Side-chain changes in a minibinder against a MerR regulator

The target was a DNA-binding transcriptional MerR regulator from Actinomycetes.

Target sequence: MLIGELAKRTGVSQRSLRYYEQQGLLFAERDVHGYRRYPPDSVRTVARIRALLAAGLSTDVIRDVLPCVVGGDPIEMDLCPDLVRTIRRELAQMDARIGELQCSRSTLAGYLPG

Starting binder sequence: SEEERLAREIEALVEDPELKRKMRRKAWRFIRWRRRGGRRLSRKERERLYEQLRYAKKQAKWVAREAREARQ

Backbone model:
Amino acid sequence: MLIGELAKRTGVSQRSLRYYEQQGLLFAERDVHGYRRYPPDSVRTVARIRALLAAGLSTDVIRDVLPCVVGGDPIEMDLCPDLVRTIRRELAQMDARIGELQCSRSTLAGYLPG
Amino acid sequence: SEEERLAREIEALVEDPELKRKMRRKAWRFIRWRRRGGRRLSRKERERLYEQLRYAKKQAKWVAREAREARQ
Repeated sequence: MLIGELAKRTGVSQRSLRYYEQQGLLFAERDVHGYRRYPPDSVRTVARIRALLAAGLSTDVIRDVLPCVVGGDPIEMDLCPDLVRTIRRELAQMDARIGELQCSRSTLAGYLPG
Repeated sequence: SEEERLAREIEALVEDPELKRKMRRKAWRFIRWRRRGGRRLSRKERERLYEQLRYAKKQAKWVAREAREARQ
């Protein structure tokens, strides 16, 4: 399918789809005329990218985990060792950010009377 | 097997020896992971393995293109 049809089917702008391709997350094939065409499974790939972005993962991390992702809506995780290691690293980074926010919140709360 | 053939195709797409080894390891990890219990794969499980390998093949093509462009 052409990029316009993919955008229509996924609800994702053509600009975002081109960005996913540039980042190595989405892949087009060239037809006999040199036009960029997306295989039918591209709709599922876009759904997977969107779900992982909504979970707060960067495109670099998404690139690493996408081969272990299956299904589409909802996505499912095939828990291979590479995926587990990546998720644990991301959770640790999220825990660090939560701790920083909790410290900031406590500091501000300490300024309040009562 | 067909899965093993796909894994060899994936590594063959990448010229750089270090990247080639990385792509080989990724593909074979999927196969070994699916076969870890020693039982026959269900039809659904086999279809998932093929999907994972086909996607890894597309990533290998992208890796190869990025390596060529980095020389510009």

All structures and effects on binding described here were computed by a prediction model, and none was measured in a laboratory.

Step 1 applied R29→S/A56→L to the starting binder, and predicted binding became far stronger. On the binder's second helix, R29 had paired with target D82 but also sat near the like charge of target R85, whereas serine made no lasting contact. On the third helix, leucine reached target P67, which alanine had not, and binder K26 gained a salt bridge to target D64. Better packing and relief of repulsion may both have helped, but the changes were not tested separately. This became the running best.

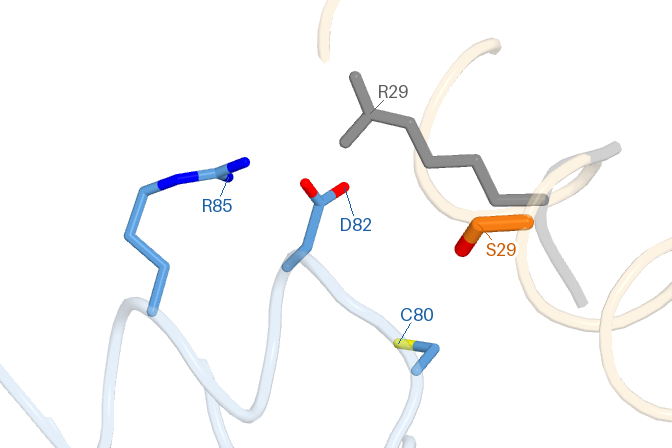
R29→S near target C80, D82 and R85, with the old side chain in gray, the new one in orange and target residues in blue. Dashes in these pictures mark polar contacts in a single prediction; the text counts only contacts that most of the models share.

Step 2 tried K26→R on the second helix, and computed binding went down sharply. Lysine had formed the salt bridge to target D64; with arginine, the binder could not be placed reliably. Since the charge was preserved, the size or shape of the side chain probably mattered. K26 stayed.

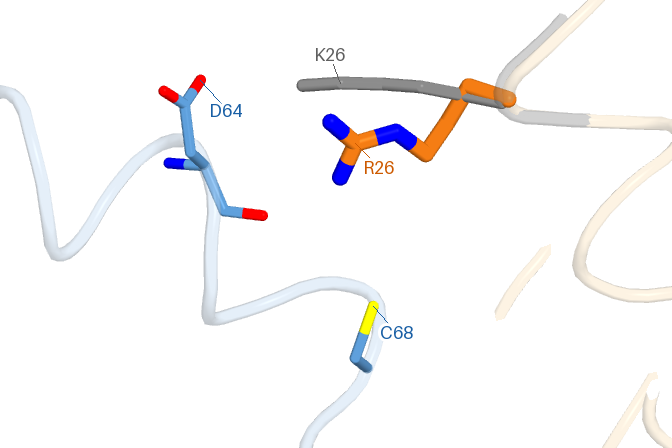
K26→R, overlaid on the earlier pose, with target D64 and C68.

In step 3, W62→Q made a much poorer predicted binder and was dropped. This third-helix tryptophan had lain against target Q23, G24, F27 and R63 while hydrogen bonding to the backbone of target Q22. The variant had no dependable pose, plausibly because glutamine can donate a hydrogen bond but cannot replace the broad face of an indole.

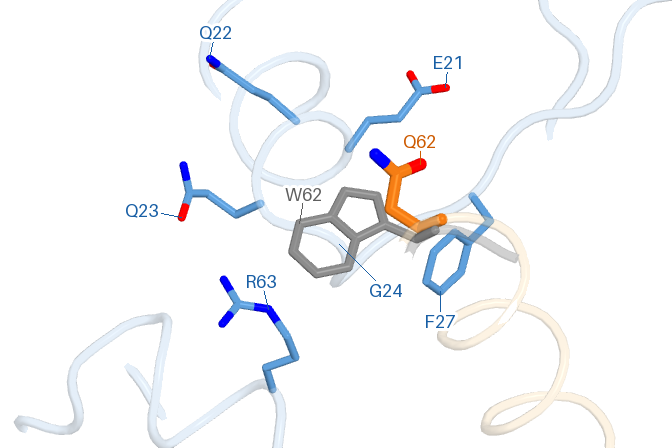
W62→Q, overlaid on the earlier pose, with target Q22, Q23, G24, F27 and R63.

Step 4, K58→R, left predicted binding about the same. Arginine kept this third-helix position's contact with target F27, reached target P39 and formed a salt bridge with target D41. The extra contacts brought no evident benefit, and the running best kept lysine.

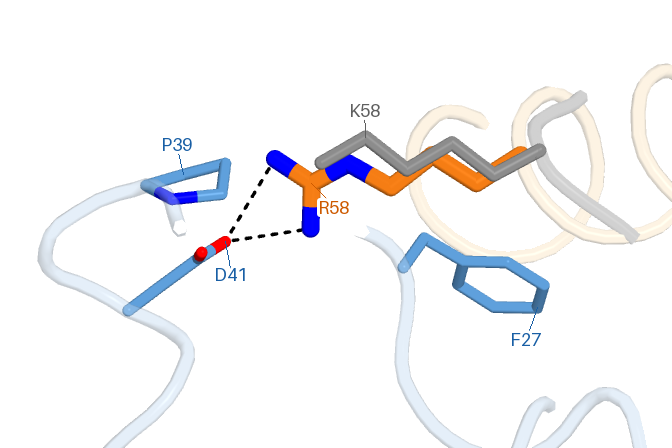
K58→R beside target F27, P39 and D41.

With K26→M in step 5, the design was predicted to bind far more weakly, so lysine again remained. Methionine is similarly long and unbranched, but has no charge to offer target D64, and no trustworthy complex emerged. Together with the arginine result, this suggested that the position needed both the charge and the shape of lysine.

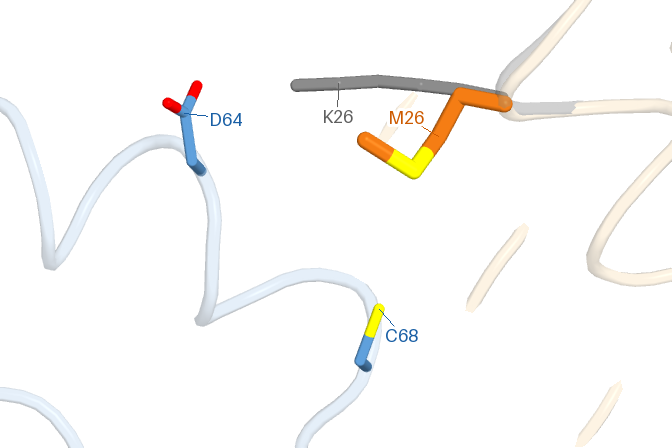
K26→M, overlaid on the earlier pose, with target D64 and C68.

Step 6 introduced F30→L, and computed binding went up. Leucine rested against target P67 and C68 as phenylalanine had, while binder K26 gained a hydrogen bond to the backbone of target D64 and a salt bridge to target D82. The binder's internal pairing of E51 with R48 was lost. A smaller side chain may have let the second helix settle more comfortably, and the change was carried forward.

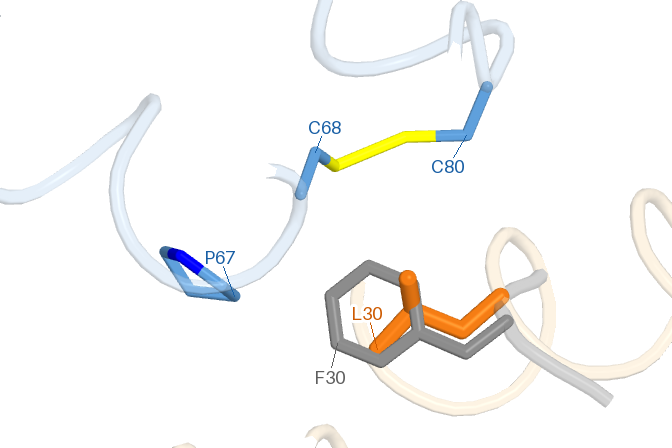
F30→L beside target P67, C68 and C80.

Step 7 combined K26→Y/Y55→M, which heavily underperformed in silico and was discarded. K26 had engaged target D64 and D82, and Y55, on the third helix, had covered target F27, L66 and P67 while hydrogen bonding to the backbone of target L25. The variant's placement was uncertain. Replacing K26 had already proved costly alone, so the share due to methionine could not be judged.

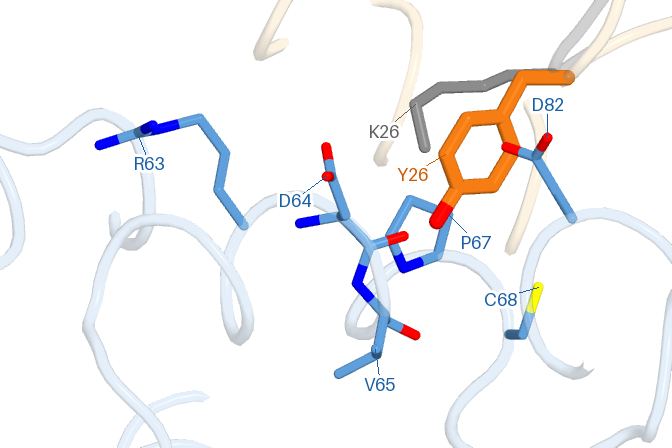
K26→Y, overlaid on the earlier pose, with target D64, P67, C68 and D82.

In step 8, L30→K/R34→E weakened predicted binding and was not kept. Lysine only grazed target C68, giving up leucine's packing there and on target P67. Glutamate, one turn along, replaced a salt bridge to target D78 with a like charge. Binder Q52 lost its hydrogen bond to that aspartate, while binder W33 traded packing against it for a hydrogen bond. Either repulsion or a charge on the nonpolar patch could have been responsible.

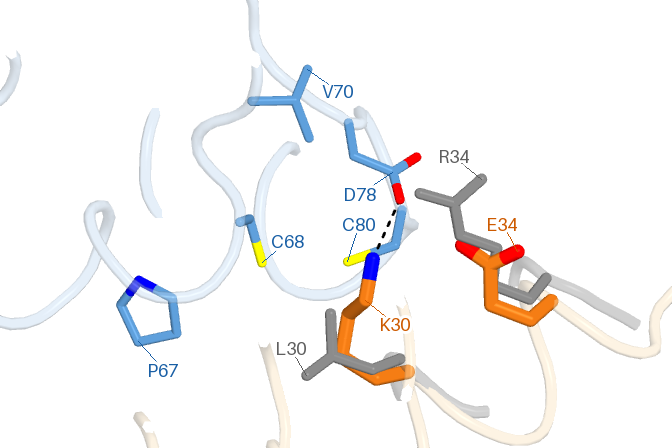
L30→K/R34→E beside target P67, C68, D78 and C80.

Step 9 tested R25→Q, with little effect on computed binding. This second-helix arginine had paired with target D82 close to target R85, and glutamine hardly reached either. Salt bridges from binder K22 to target D64 and binder K26 to target D82 also disappeared. Lost attraction and relieved repulsion may have roughly cancelled. R25 was retained.

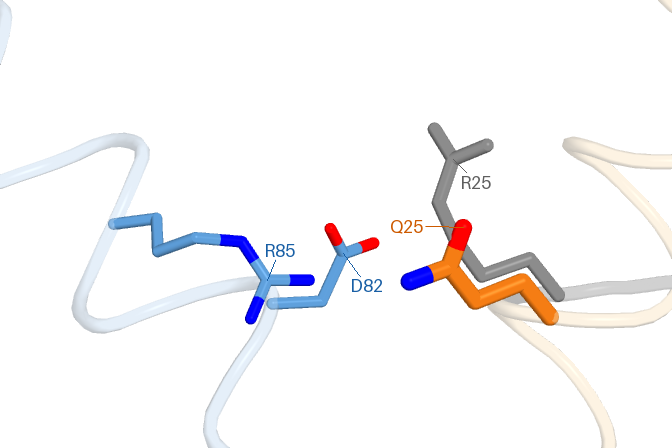
R25→Q beside target D82 and R85.

After W62→D in step 10, predicted binding was far weaker, and tryptophan stayed. The variant found no convincing position on the target. A short, charged aspartate presumably could not cover the surface from target Q23 to F27, even with the positive target R63 nearby.

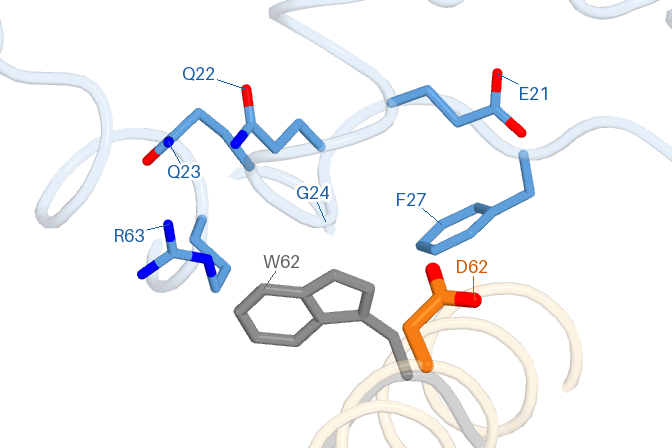
W62→D, overlaid on the earlier pose, with target Q22, Q23, G24, F27 and R63.

Step 11 brought in K58→G/Q59→Y/W62→T and gave a much poorer predicted binder, leaving the running best unchanged. Each of the original residues had touched target F27, and Q59 had also hydrogen bonded to the backbone of target R63. No reliable pose remained. Losing tryptophan might have been enough, though glycine could also have loosened the helix.

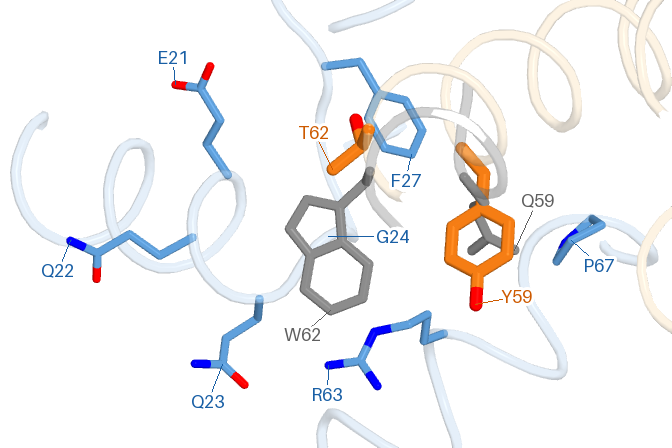
W62→T/Q59→Y beside target Q23, G24, F27, R63 and P67.

Step 12, W33→L, performed about equally in silico and was not adopted. At this second-helix position, leucine kept tryptophan's contacts with target D78 and L79 but not C80. Binder R25 came to rest against target D82, while binder K26 lost its salt bridge there. Unlike W62, this tryptophan appeared replaceable.

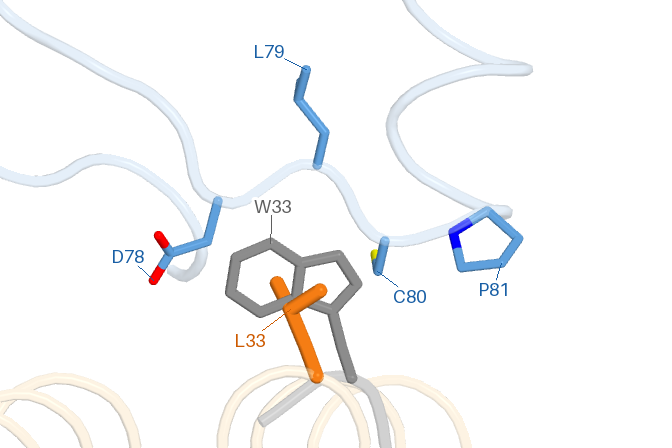
W33→L beside target D78, L79, C80 and P81.

Step 13 made the changes W33→F/R34→H/E66→K, and the design was predicted to bind more tightly. Phenylalanine preserved the packing against target D78, L79 and C80. Histidine only brushed target D78, but binder R48 took over the salt bridge that R34 had made. Binder position 66 had no stable target contact before or after, so any effect there was probably indirect. No single change could be credited, and all three entered the running best.

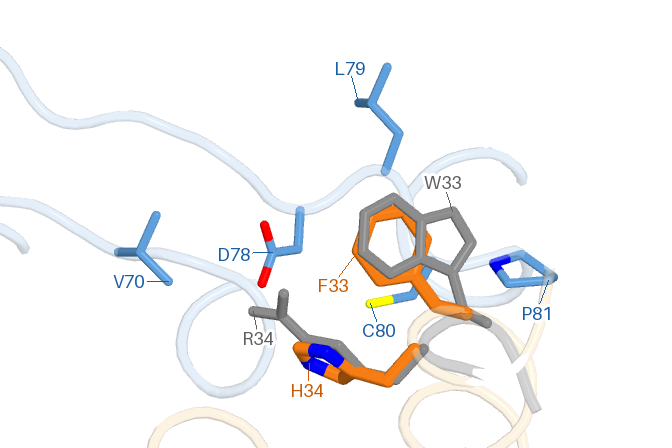
W33→F/R34→H beside target V70, D78, L79 and C80.

In step 14, L30→W sent computed binding steeply down and was rejected. Tryptophan kept leucine's contacts with target P67, C68 and C80 and added target D78. However, binder K22 lost its salt bridge to target D64, and binder K26 lost its links to the target's D64 backbone and D82. The bulky ring may have wedged the helix away from those partners.

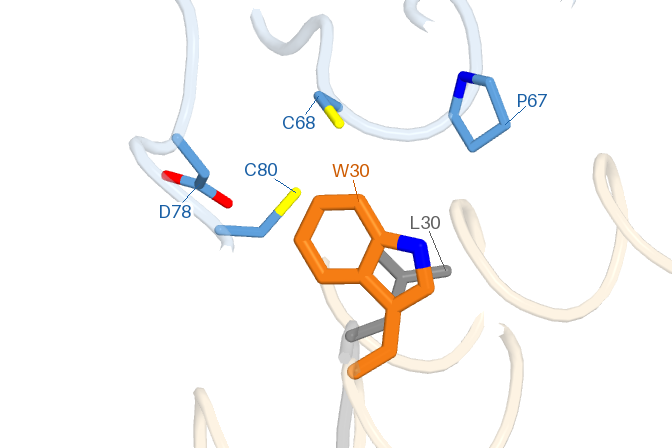
L30→W beside target P67, C68, D78 and C80.

In step 15, L30→V raised computed binding and became part of the running best. Valine only skimmed target C68 and C80, and binder K26 lost the same links as in the previous step, so the contacts did not explain the gain. The order of preference, valine over leucine over the aromatics, suggested that room here was limited.

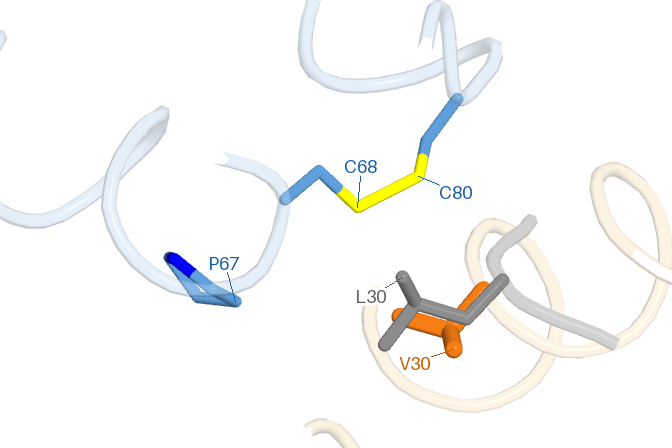
L30→V beside target P67, C68 and C80.

Step 16 tried S29→W/V30→L/L56→F, which underperformed in silico and was set aside. By now S29 lay against target D82 and hydrogen bonded to its backbone. Tryptophan instead spread over target D78 through P81, and binder F33 lost target L79 and C80, perhaps through competition for that surface. L30 made only light contact, F56 stayed on target P67, and binder K26 gained contacts with target D64, P67 and C68. Undoing the valine change may also have contributed.

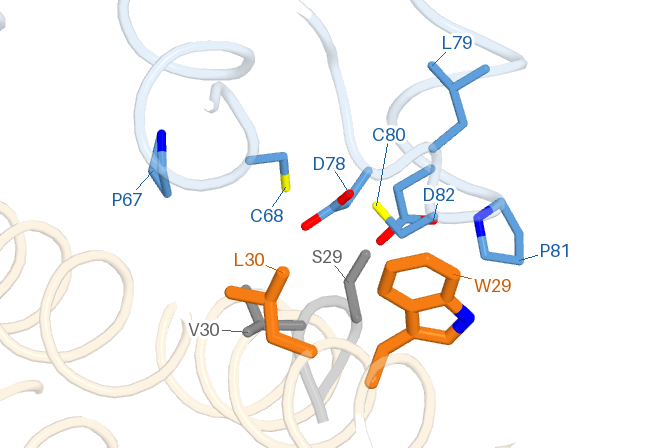
S29→W/V30→L beside target P67, C68 and D78 through D82.

With R25→H/S29→E/K58→H in step 17, predicted binding was weaker, and the running best stood. H25 offered target D82 a hydrogen bond in place of a salt bridge. E29 kept serine's backbone bond but put a negative charge beside that same aspartate, while H58 touched the target's F27 and E29. Binder H34 and R48 gained polar contacts, but binder E51 approached the like-charged target D41 and binder W62 lost its packing against target Q22. A poorer charge match was a plausible cause.

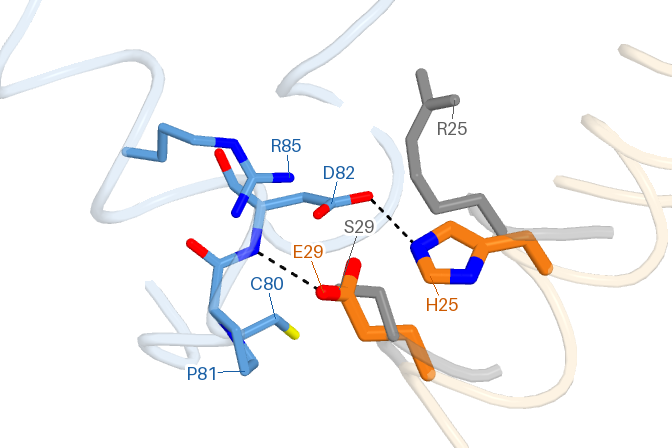
S29→E/R25→H beside target C80, P81, D82 and R85.

Step 18, R25→D/S29→V/Y55→F, produced a far poorer predicted binder and was dropped. D25 lost hold of target D82, and V29 touched target C80 and D82 without serine's hydrogen bond. F55 kept the ring contacts but had no hydroxyl for the backbone of target L25. Binder K22 also let go of target D64, although binder Q52 gained a bond to the backbone of target P67. The lost polar interactions probably mattered, in unknown proportions.

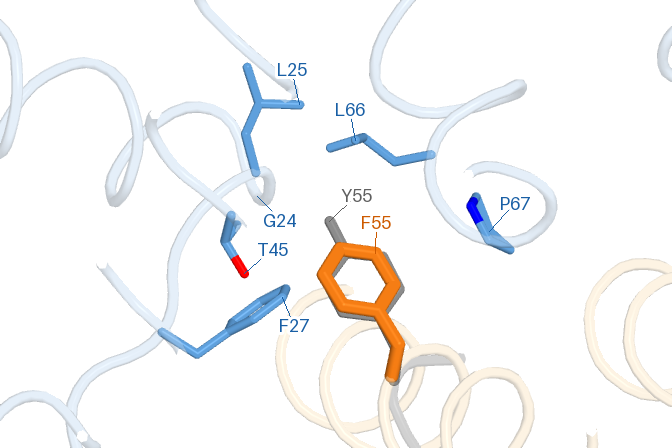
Y55→F beside target L25, F27, L66 and P67.

Step 19 tested R25→I/F33→V/Q59→Y, and computed binding fell a long way. Isoleucine scarcely met target D82, valine lost target L79, and tyrosine lay against target F27 and R63 without glutamine's backbone hydrogen bond. Binder K22 and K26 both lost target D64, and binder S29 lost its bond to target D82. New links from binder H34 to target D78 and binder R48 to target E76 apparently did not compensate, and the changes were not kept.

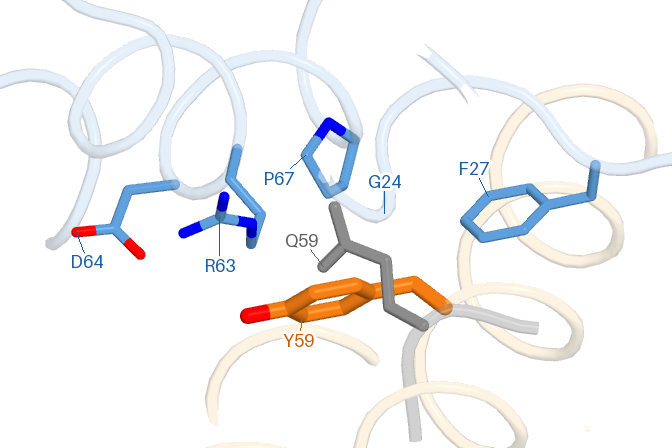
Q59→Y beside target F27, R63, D64 and P67.

The best design overall came from step 15. It carried R29→S/F30→V/W33→F/R34→H/A56→L/E66→K, had a confidently modelled interface and was predicted to bind far more tightly than the start.

Final binder sequence: SEEERLAREIEALVEDPELKRKMRRKAWSVIRFHRRGGRRLSRKERERLYEQLRYLKKQAKWVARKAREARQ

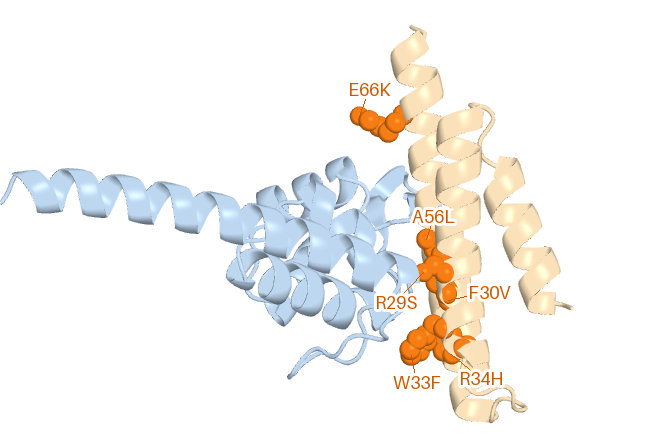
The final complex, with the target in pale blue, the binder in pale orange and side chains that differ from the start as orange spheres.

The predictions favored a binder whose third helix covered the surface around target F27 and P67 while hydrogen bonding to exposed backbone. Binder Y55, Q59 and W62 did both, with L56 and K58 adding packing. The case for a large aromatic at 62 was the clearest, since 55, 56 and 59 were only changed in combinations. On the second helix, the predictions favored lysine specifically at 26, facing target D64, a small polar serine at 29, a compact hydrophobic residue at 30, and a hydrophobic side chain at 33, where tryptophan, leucine and phenylalanine were all tolerated. Binder K22, R25, R48 and Q52 supplied further partners for target D64, D82 and D78.

The predictions argued most directly against replacing binder K26 or W62 and against bulk at 30. Combined changes also cautioned against acidic residues facing target D78 or D82, and against giving up the backbone hydrogen bonds made from binder positions 29, 55 and 59. Extra contacts alone did not reliably strengthen predicted binding.